The starting design was an 84-residue minibinder that laid two helices against a bacterial DUF6922 domain-containing protein.

Target sequence: MSNRKVPLPELLRPLFWDTDFDHLRIPDHKQYIIERVLEYGDDEAVRWLWHTFGPSAIADVVRRSRAISPNTANLWALVLSIPREDIRCFSRHFRTTSKSF

Starting binder: MKDERYYKFRGVELRIDDGEAVLKIPREHIGAFFLFILFFGSVSKKRDIDIYVTELDDDTVRFYIRANSDELIFAMAEYLLRRR

Structure prediction before any mutation:
Amino acid sequence: MSNRKVPLPELLRPLFWDTDFDHLRIPDHKQYIIERVLEYGDDEAVRWLWHTFGPSAIADVVRRSRAISPNTANLWALVLSIPREDIRCFSRHFRTTSKSF
Amino acid sequence: MKDERYYKFRGVELRIDDGEAVLKIPREHIGAFFLFILFFGSVSKKRDIDIYVTELDDDTVRFYIRANSDELIFAMAEYLLRRR
């Protein structure tokens, strides 16, 4: 439906220290942008992310990503009400494991 | 009696007691923690997170946070403290 390629706001520049920030575009780099903001963003970046992509798109990334840390995945799963079994780094190829009691 | 949990990391202290949390934060971290906690309260769907206004001590600010789940309070603390 929308075919426009939207550049990122300057407030996000510090989160993309290892790439060519000026060439990042929505929607082309959506998963990468979401992963970096969830992992490293301050509150302003996270609010931007929420308003730009919405909870459903963020939840899809949380379910599928292997680039965010377990602490990030755990918090956002609780915020977005994602069952742990739906999160790939917790349920598919990683045994959970050594904890139970 | 009472059932408390206590964590301290990088000048931030968190004590959780039966669904209430007291978060003591050095001045330089206040903005980031407060705004994140407000954001998480506003978007959490299942149950409310109530945030009461802080008491200011000399060098710290206290937030009283009531949430339906200790798990969410711990996840927020780990996310915010381990990022810095």

The binder's first helix set L35, F36, F39, F40 and V43 against a surface running from target D42 to W50 and across to W76 and V79. Its second helix rested on target L75 and L78, while binder Y79 and R83 hydrogen-bonded to the backbone of target L38 and E39.

All structures and outcomes here were computed, and none was measured. Each trial made replacements in the binder, starting from the best design so far, called the reference.

## Trial 1: position 82

R82→Q replaced a second-helix arginine that only grazed target N71. Predicted binding held about level. The glutamine hydrogen-bonded to target S69, N71 and T72, but such exposed bonds may gain little over bonds to water. The reference stayed.

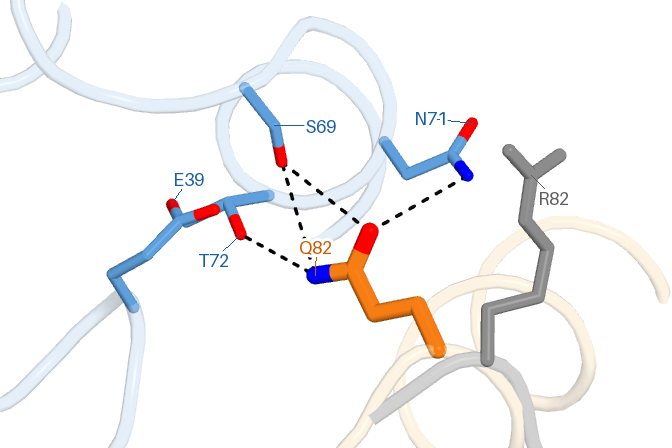
R82→Q near target S69, N71 and T72, with the old side chain gray, the new one orange and target residues blue. These views use one predicted model apiece and draw its polar contacts as dashes; the text counts only contacts that most of the models share.

## Trial 2: positions 36, 44, 79 and 82

This trial combined F36→L, S44→K, Y79→N and R82→F. F36 had lain against target D42, D43 and V46, while Y79 packed against target T72, L75 and W76 and hydrogen-bonded to L38 and W76. Binder S44 and R82 made only glancing contact.

Introducing the set sharply lowered predicted affinity, and the variant had no reliable pose. Losing both aromatic rings was a plausible cause, though no replacement could be singled out.

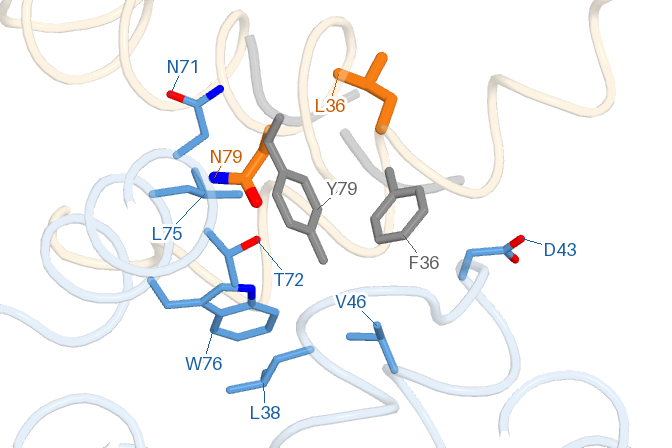
Y79→N and F36→L overlaid on the reference pose, near target L38, D43, V46, L75 and W76.

## Trial 3: position 39

F39→L changed a first-helix residue nestled among target V46, R47, W50 and W76. The predicted outcome was a large loss, with no dependable placement on the target. Leucine is also hydrophobic, so the site probably needed the size or flat face of a ring, which can lie against tryptophan and arginine side chains.

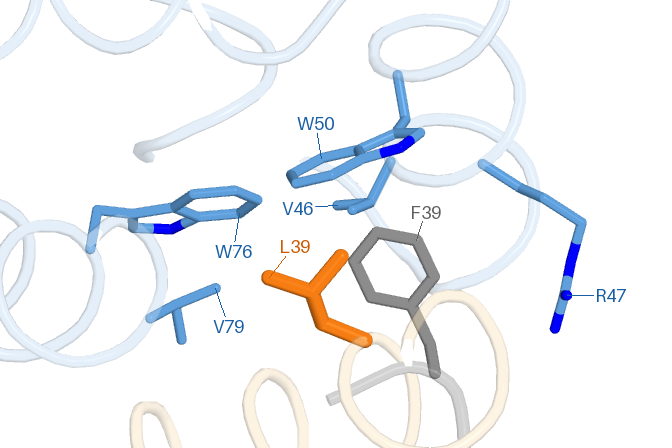
F39→L among target V46, R47, W50 and W76.

## Trial 4: positions 39, 76, 79 and 82

F39→W and R82→N came with M76→K and Y79→K. Binder M76 and Y79 had both covered target L75, F39 sat by target W50, and R82 skimmed target N71.

Binding was expected to weaken greatly, and no convincing complex emerged. The lysines would have brought charge onto a hydrophobic patch, a likely penalty that could not be separated from the other changes.

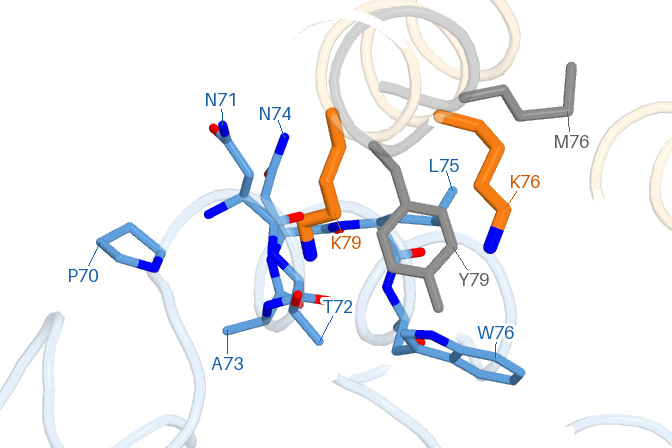
Y79→K and M76→K overlaid on the reference pose, near target T72, L75 and W76.

## Trial 5: positions 35, 39, 46 and 71

The replacements were L35→S, F39→E, K46→Q and E71→W. L35 had leaned on target D43, F39 on target V46 and the nearby tryptophans, and E71 on target L78. Binder K46, in a loop, had no consistent partner.

Modelled binding became much worse, leaving the pose uncertain. Burying a carboxylate where the F39 ring had been would probably be costly, even with target R47 close by.

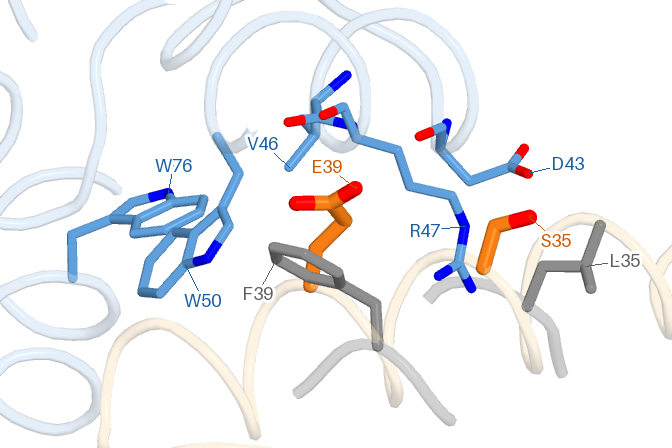
F39→E and L35→S overlaid on the reference pose, near target D43, V46, R47 and W50.

## Trial 6: position 83

R83→Y replaced the arginine near the end of the second helix that hydrogen-bonded to the backbone of target E39. This alone cut predicted affinity steeply, and no trustworthy pose remained. Backbone carbonyls suit a flexible, positively charged donor, and a rigid, neutral tyrosine was probably a poor substitute.

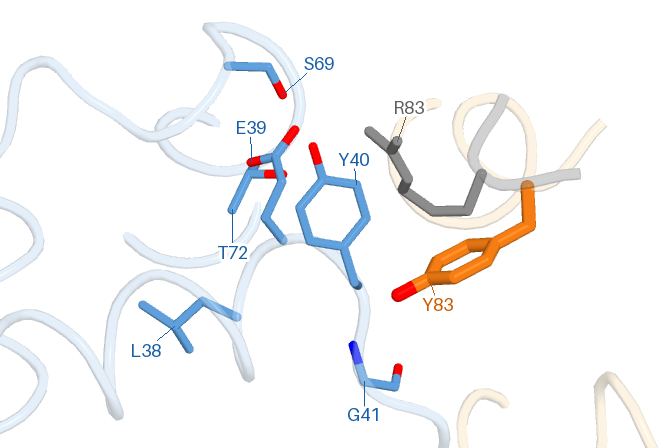
R83→Y overlaid on the reference pose, beside target L38, E39, Y40 and G41.

## Trial 7: positions 35, 36, 39 and 83

L35→K, F36→H and F39→E altered the first helix where it met target D43, V46 and W50, and R83→N altered the link to target E39. The computed result was a heavy loss, without a settled binding position. The helix face had become much more polar and asparagine lacked arginine's reach and charge, so several causes were possible.

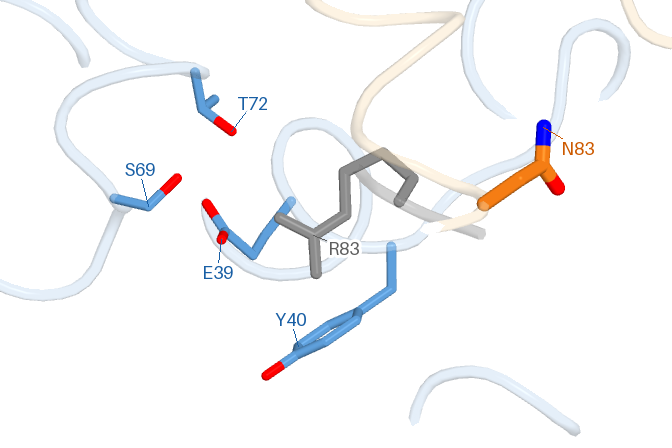
R83→N overlaid on the reference pose, near target E39, Y40, S69 and T72.

## Trial 8: positions 39, 44, 71 and 79

F39→L returned alongside S44→R, E71→R and Y79→F. F39 had touched target W50 and its neighbors, S44 brushed target V79, E71 rested on target L78, and Y79 bonded to target L38 and W76.

The prediction was far weaker binding, with no credible pose. Since F39→L had done this alone, the trial said little about the other replacements.

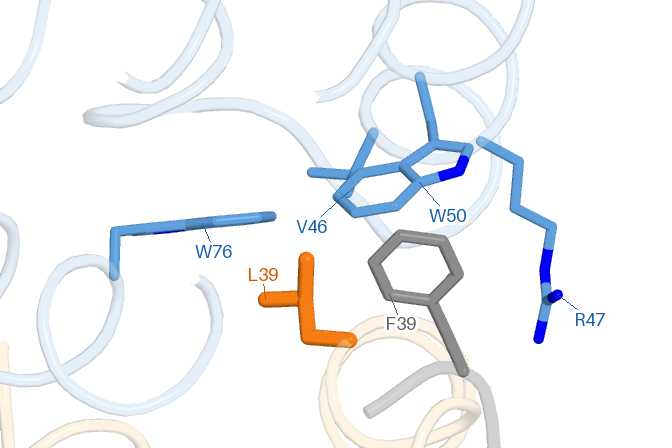
F39→L overlaid on the reference pose, among target V46, R47, W50 and W76.

## Trial 9: position 78

E78→Q removed a charge from a second-helix residue that just reached target N71. Predicted binding was essentially unchanged. Glutamine made the same faint contact, suggesting that charge mattered little at this edge. The reference was kept.

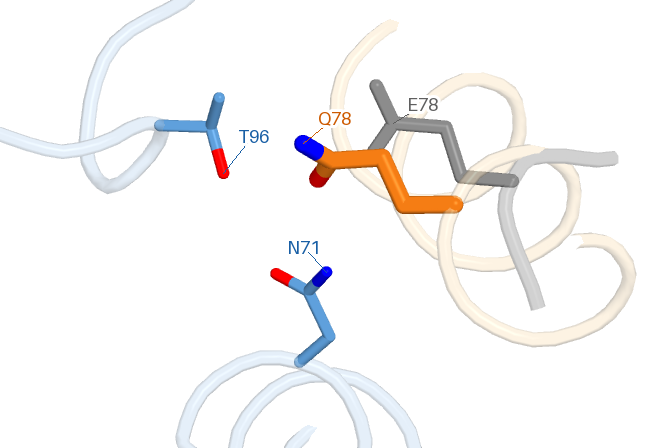
E78→Q near target N71 and T96.

## Trial 10: positions 38, 39 and 71

This trial joined L38→M, F39→L and E71→L. Binder L38 had grazed target R47, F39 packed between target V46 and W50, and E71 met target L78.

Introducing them greatly reduced predicted affinity, and the binder could not be placed with confidence. The other replacements evidently did not make up for the missing ring at 39.

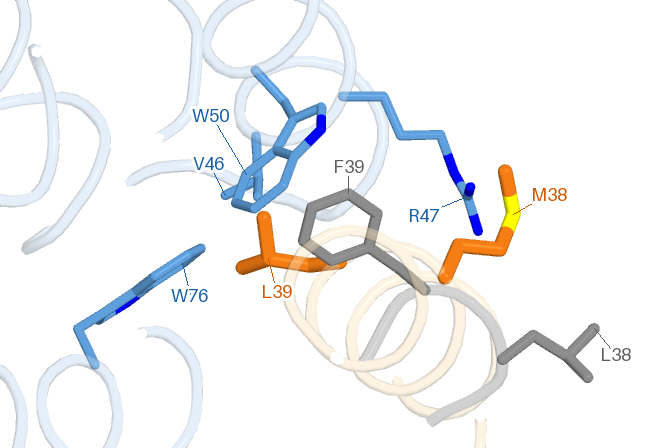
F39→L and L38→M overlaid on the reference pose, near target V46, R47, W50 and W76.

## Trial 11: positions 42, 43, 82 and 83

S42→E and V43→I changed the first helix, and R82→Q and R83→K the second. S42 had no steady partner, V43 touched target W50, R82 skimmed target N71, and R83 bonded to the backbone of target E39.

The predicted outcome was an improvement, and all four were carried into a new reference. Binder E42 formed a salt bridge with target R47. I43 reached target W50, W76 and V79, while binder F39 lost touch with W76 and binder F40 with V79. Q82 hydrogen-bonded to target S69 and T72, and K83 to the backbone of target L38, E39 and G41.

Charge pairing, fuller packing and lysine's fit among the carbonyls could each have helped. Only R82→Q had been tried alone, with little effect.

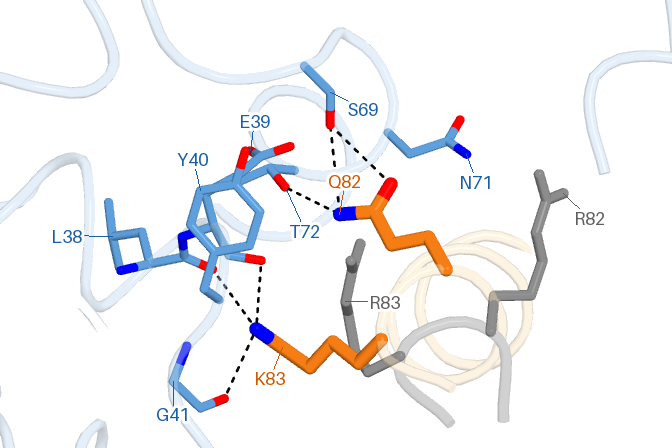
R83→K and R82→Q beside target L38, E39, G41, S69 and T72.

## Trial 12: positions 8, 35, 39 and 47

K8→M and R47→M changed binder strand and loop residues with no stable target contact. They came with L35→Q and F39→D, whose old side chains lay against target D43 and against V46, R47 and W50, respectively.

Binding was expected to fall sharply, and the pose became unreliable. A short, charged aspartate in place of the F39 ring was the likeliest culprit.

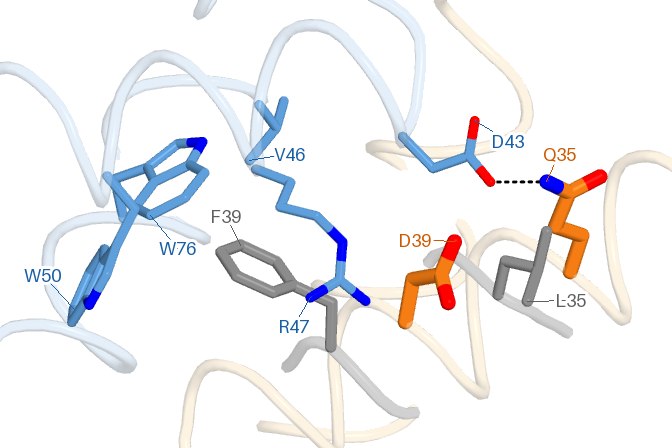
F39→D and L35→Q near target D43, V46, R47 and W50.

## Trial 13: positions 39, 82 and 83

The replacements were F39→H, Q82→H and K83→E. F39 had packed by target W50, Q82 bonded to target S69 and T72, and K83 to the target backbone around E39.

Modelled binding worsened greatly, with no clear pose. Histidine kept a ring at 39, but a smaller, more polar one, and glutamate at 83 could not donate hydrogen bonds to carbonyls. Either might have been enough.

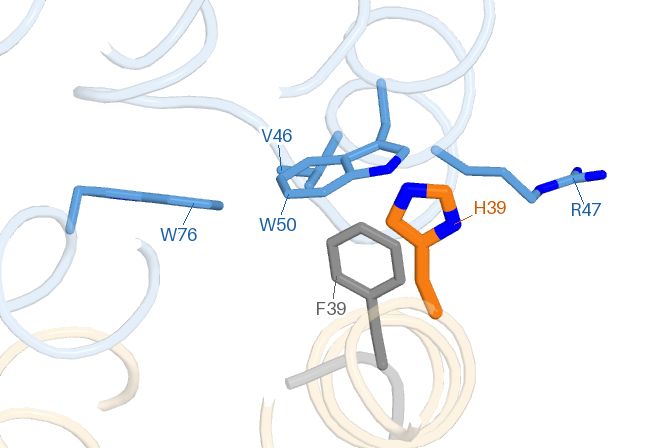
F39→H among target V46, R47, W50 and W76.

## Trial 14: positions 9, 35, 43 and 46

This trial combined F9→L, L35→V, I43→L and K46→R. L35 had touched target D43, and I43 target W50, W76 and V79. K46 brushed target S81, and F9, on a strand, made no lasting contact.

Though chemically mild, the set lowered predicted affinity drastically and left no reliable complex. Side-chain shape at the interface may have mattered, or losing F9 may have disturbed the binder's fold.

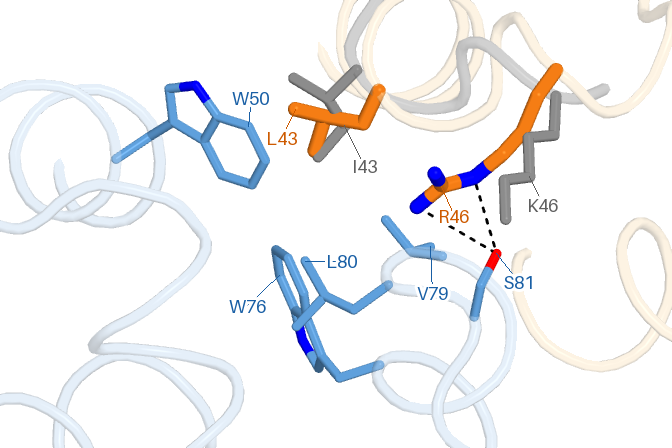
I43→L and K46→R near target W50, W76, V79 and S81.

## Trial 15: positions 41, 46 and 78

G41→A, K46→D and E78→Q all lay outside the main contacts. Binder G41 had no steady partner, K46 grazed target S81, and E78 grazed target N71.

The computed outcome was a gain, and this variant became the reference. Neither A41 nor D46 held a target contact and Q78 still skimmed target N71, but binder R47 gained a hydrogen bond to the backbone of target L78. Alanine may have steadied the first helix, or aspartate may have repositioned the loop; the trial could not separate them.

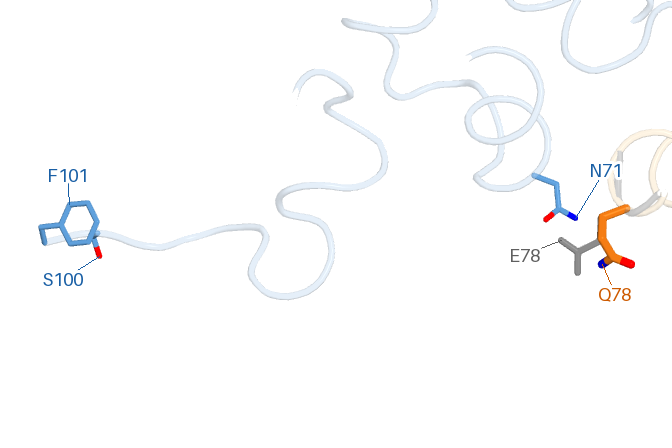
E78→Q near target N71, S100 and F101.

## Trial 16: positions 36, 47 and 79

F36→Y added a hydroxyl, Y79→F removed one, and R47→N shortened a binder loop residue. F36 had lain on target D42, D43 and V46, R47 bonded to target L78, and Y79 bonded to target L38 and W76.

The prediction was much weaker binding. Y36 and N47 kept their predecessors' contacts, but F79 retained only packing against target T72 and L75, and binder K83 lost its bond to target L38. That pointed to the Y79 hydroxyl as an anchor, although it was never removed alone.

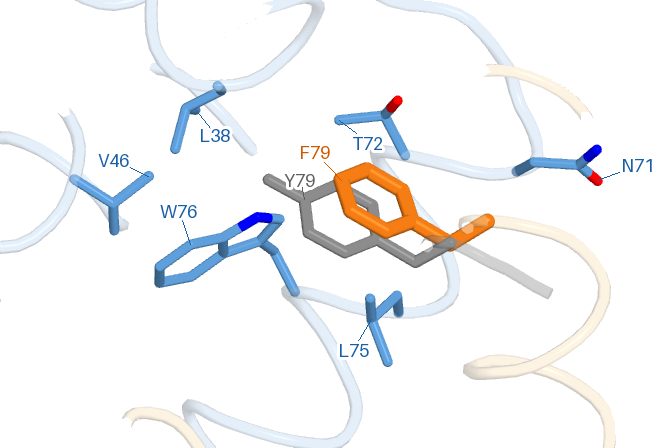
Y79→F near target L38, T72, L75 and W76.

## Trial 17: positions 36, 39, 42 and 72

The replacements were F36→N, F39→W, E42→D and L72→Y. F36 had covered target D42, D43 and V46, F39 met target V46, R47 and W50, and E42 paired with target R47. L72 lightly touched target L75, L78 and V79.

Predicted binding dropped a long way. W39 extended to target W76 and Y72 packed on target L78, but N36 kept only target D43, and D42 in the binder seemed too short for the salt bridge. Binder L35, M76 and K83 also lost contacts with target D43, L75 and E39, respectively. The larger rings may have shifted the fit.

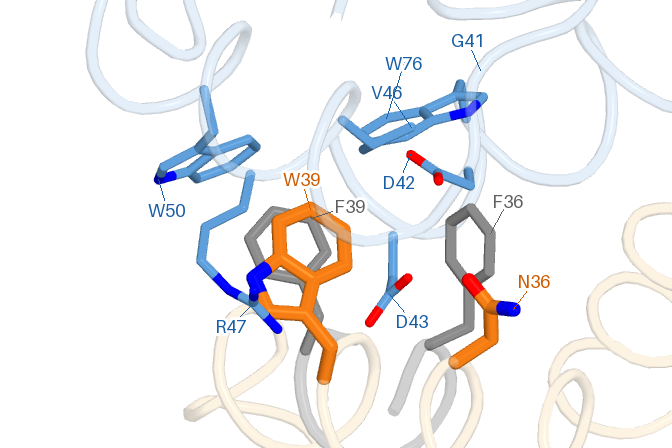
F39→W and F36→N near target D42, D43, V46, R47, W50 and W76.

## Trial 18: position 30

I30→A trimmed a first-helix residue with no steady target contact. It raised predicted affinity by a large margin and was carried into the reference. A30 had no steady contact either, so the interface did not explain the gain. Alanine favors helices, and it may have helped the binder hold its shape.

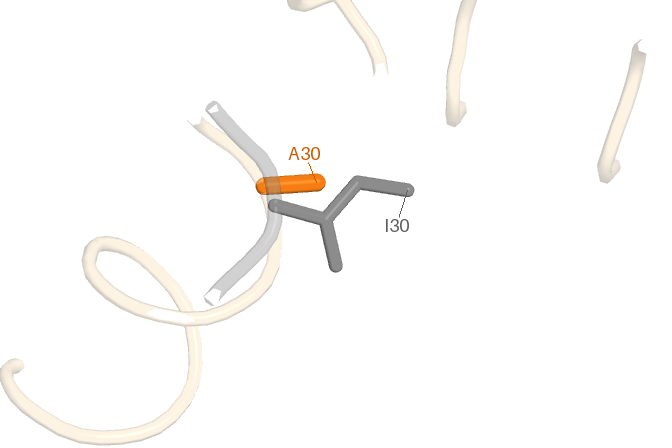
I30→A, with no target residue close enough to be drawn.

## Trial 19: positions 42, 43, 71 and 75

This trial combined E42→R, I43→M, E71→D and A75→V. E42 had paired with target R47, I43 sat against target W50, W76 and V79, E71 met target L78, and A75 lay on target L75.

The predicted outcome was a large loss, with no dependable pose. Arginine at 42 would have faced a like charge and valine at 75 might have crowded target L75, but neither was tested alone.

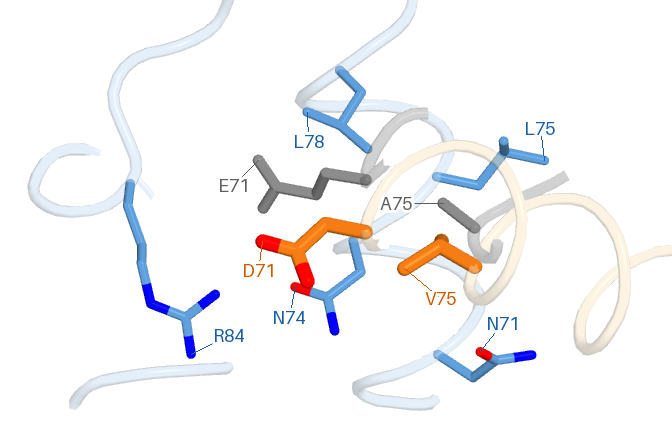
A75→V and E71→D near target N74, L75 and L78.

## The final design

The best design came from trial 18 and carried I30→A, G41→A, S42→E, V43→I, K46→D, E78→Q, R82→Q and R83→K. It was predicted to bind far better than the start, with a confidently modelled interface.

Final binder: MKDERYYKFRGVELRIDDGEAVLKIPREHAGAFFLFILFFAEISKDRDIDIYVTELDDDTVRFYIRANSDELIFAMAQYLLQKR

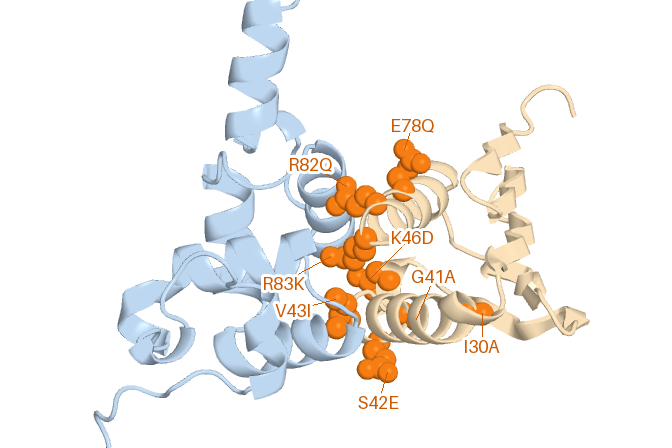
The final complex, with the target pale blue, the binder pale orange and side chains that differ from the start as orange spheres.

## What this target wants

The predictions favored a hydrophobic first helix, with binder F39 against target V46, R47 and W50, flanked by L35, F36, F40 and I43. Glutamate at binder position 42 supplied a partner for target R47. Away from the interface, alanine at 30 was clearly preferred to isoleucine.

On the second helix, the favored design covered target L75 with A75, M76 and Y79, and target L78 with E71 and L72. It kept the Y79 hydroxyl for target L38 and W76, and a long, positive side chain at 83 for the backbone around target E39. Positions 78 and 82 tolerated glutamine.

The clearest things to avoid were leucine at 39 and tyrosine at 83, each damaging to predicted binding on its own. Combined replacements also argued, less directly, against polar residues at 36 or 39, shortening or reversing the charge of E42, losing the tyrosine at 79, and giving up the positive charge at 83.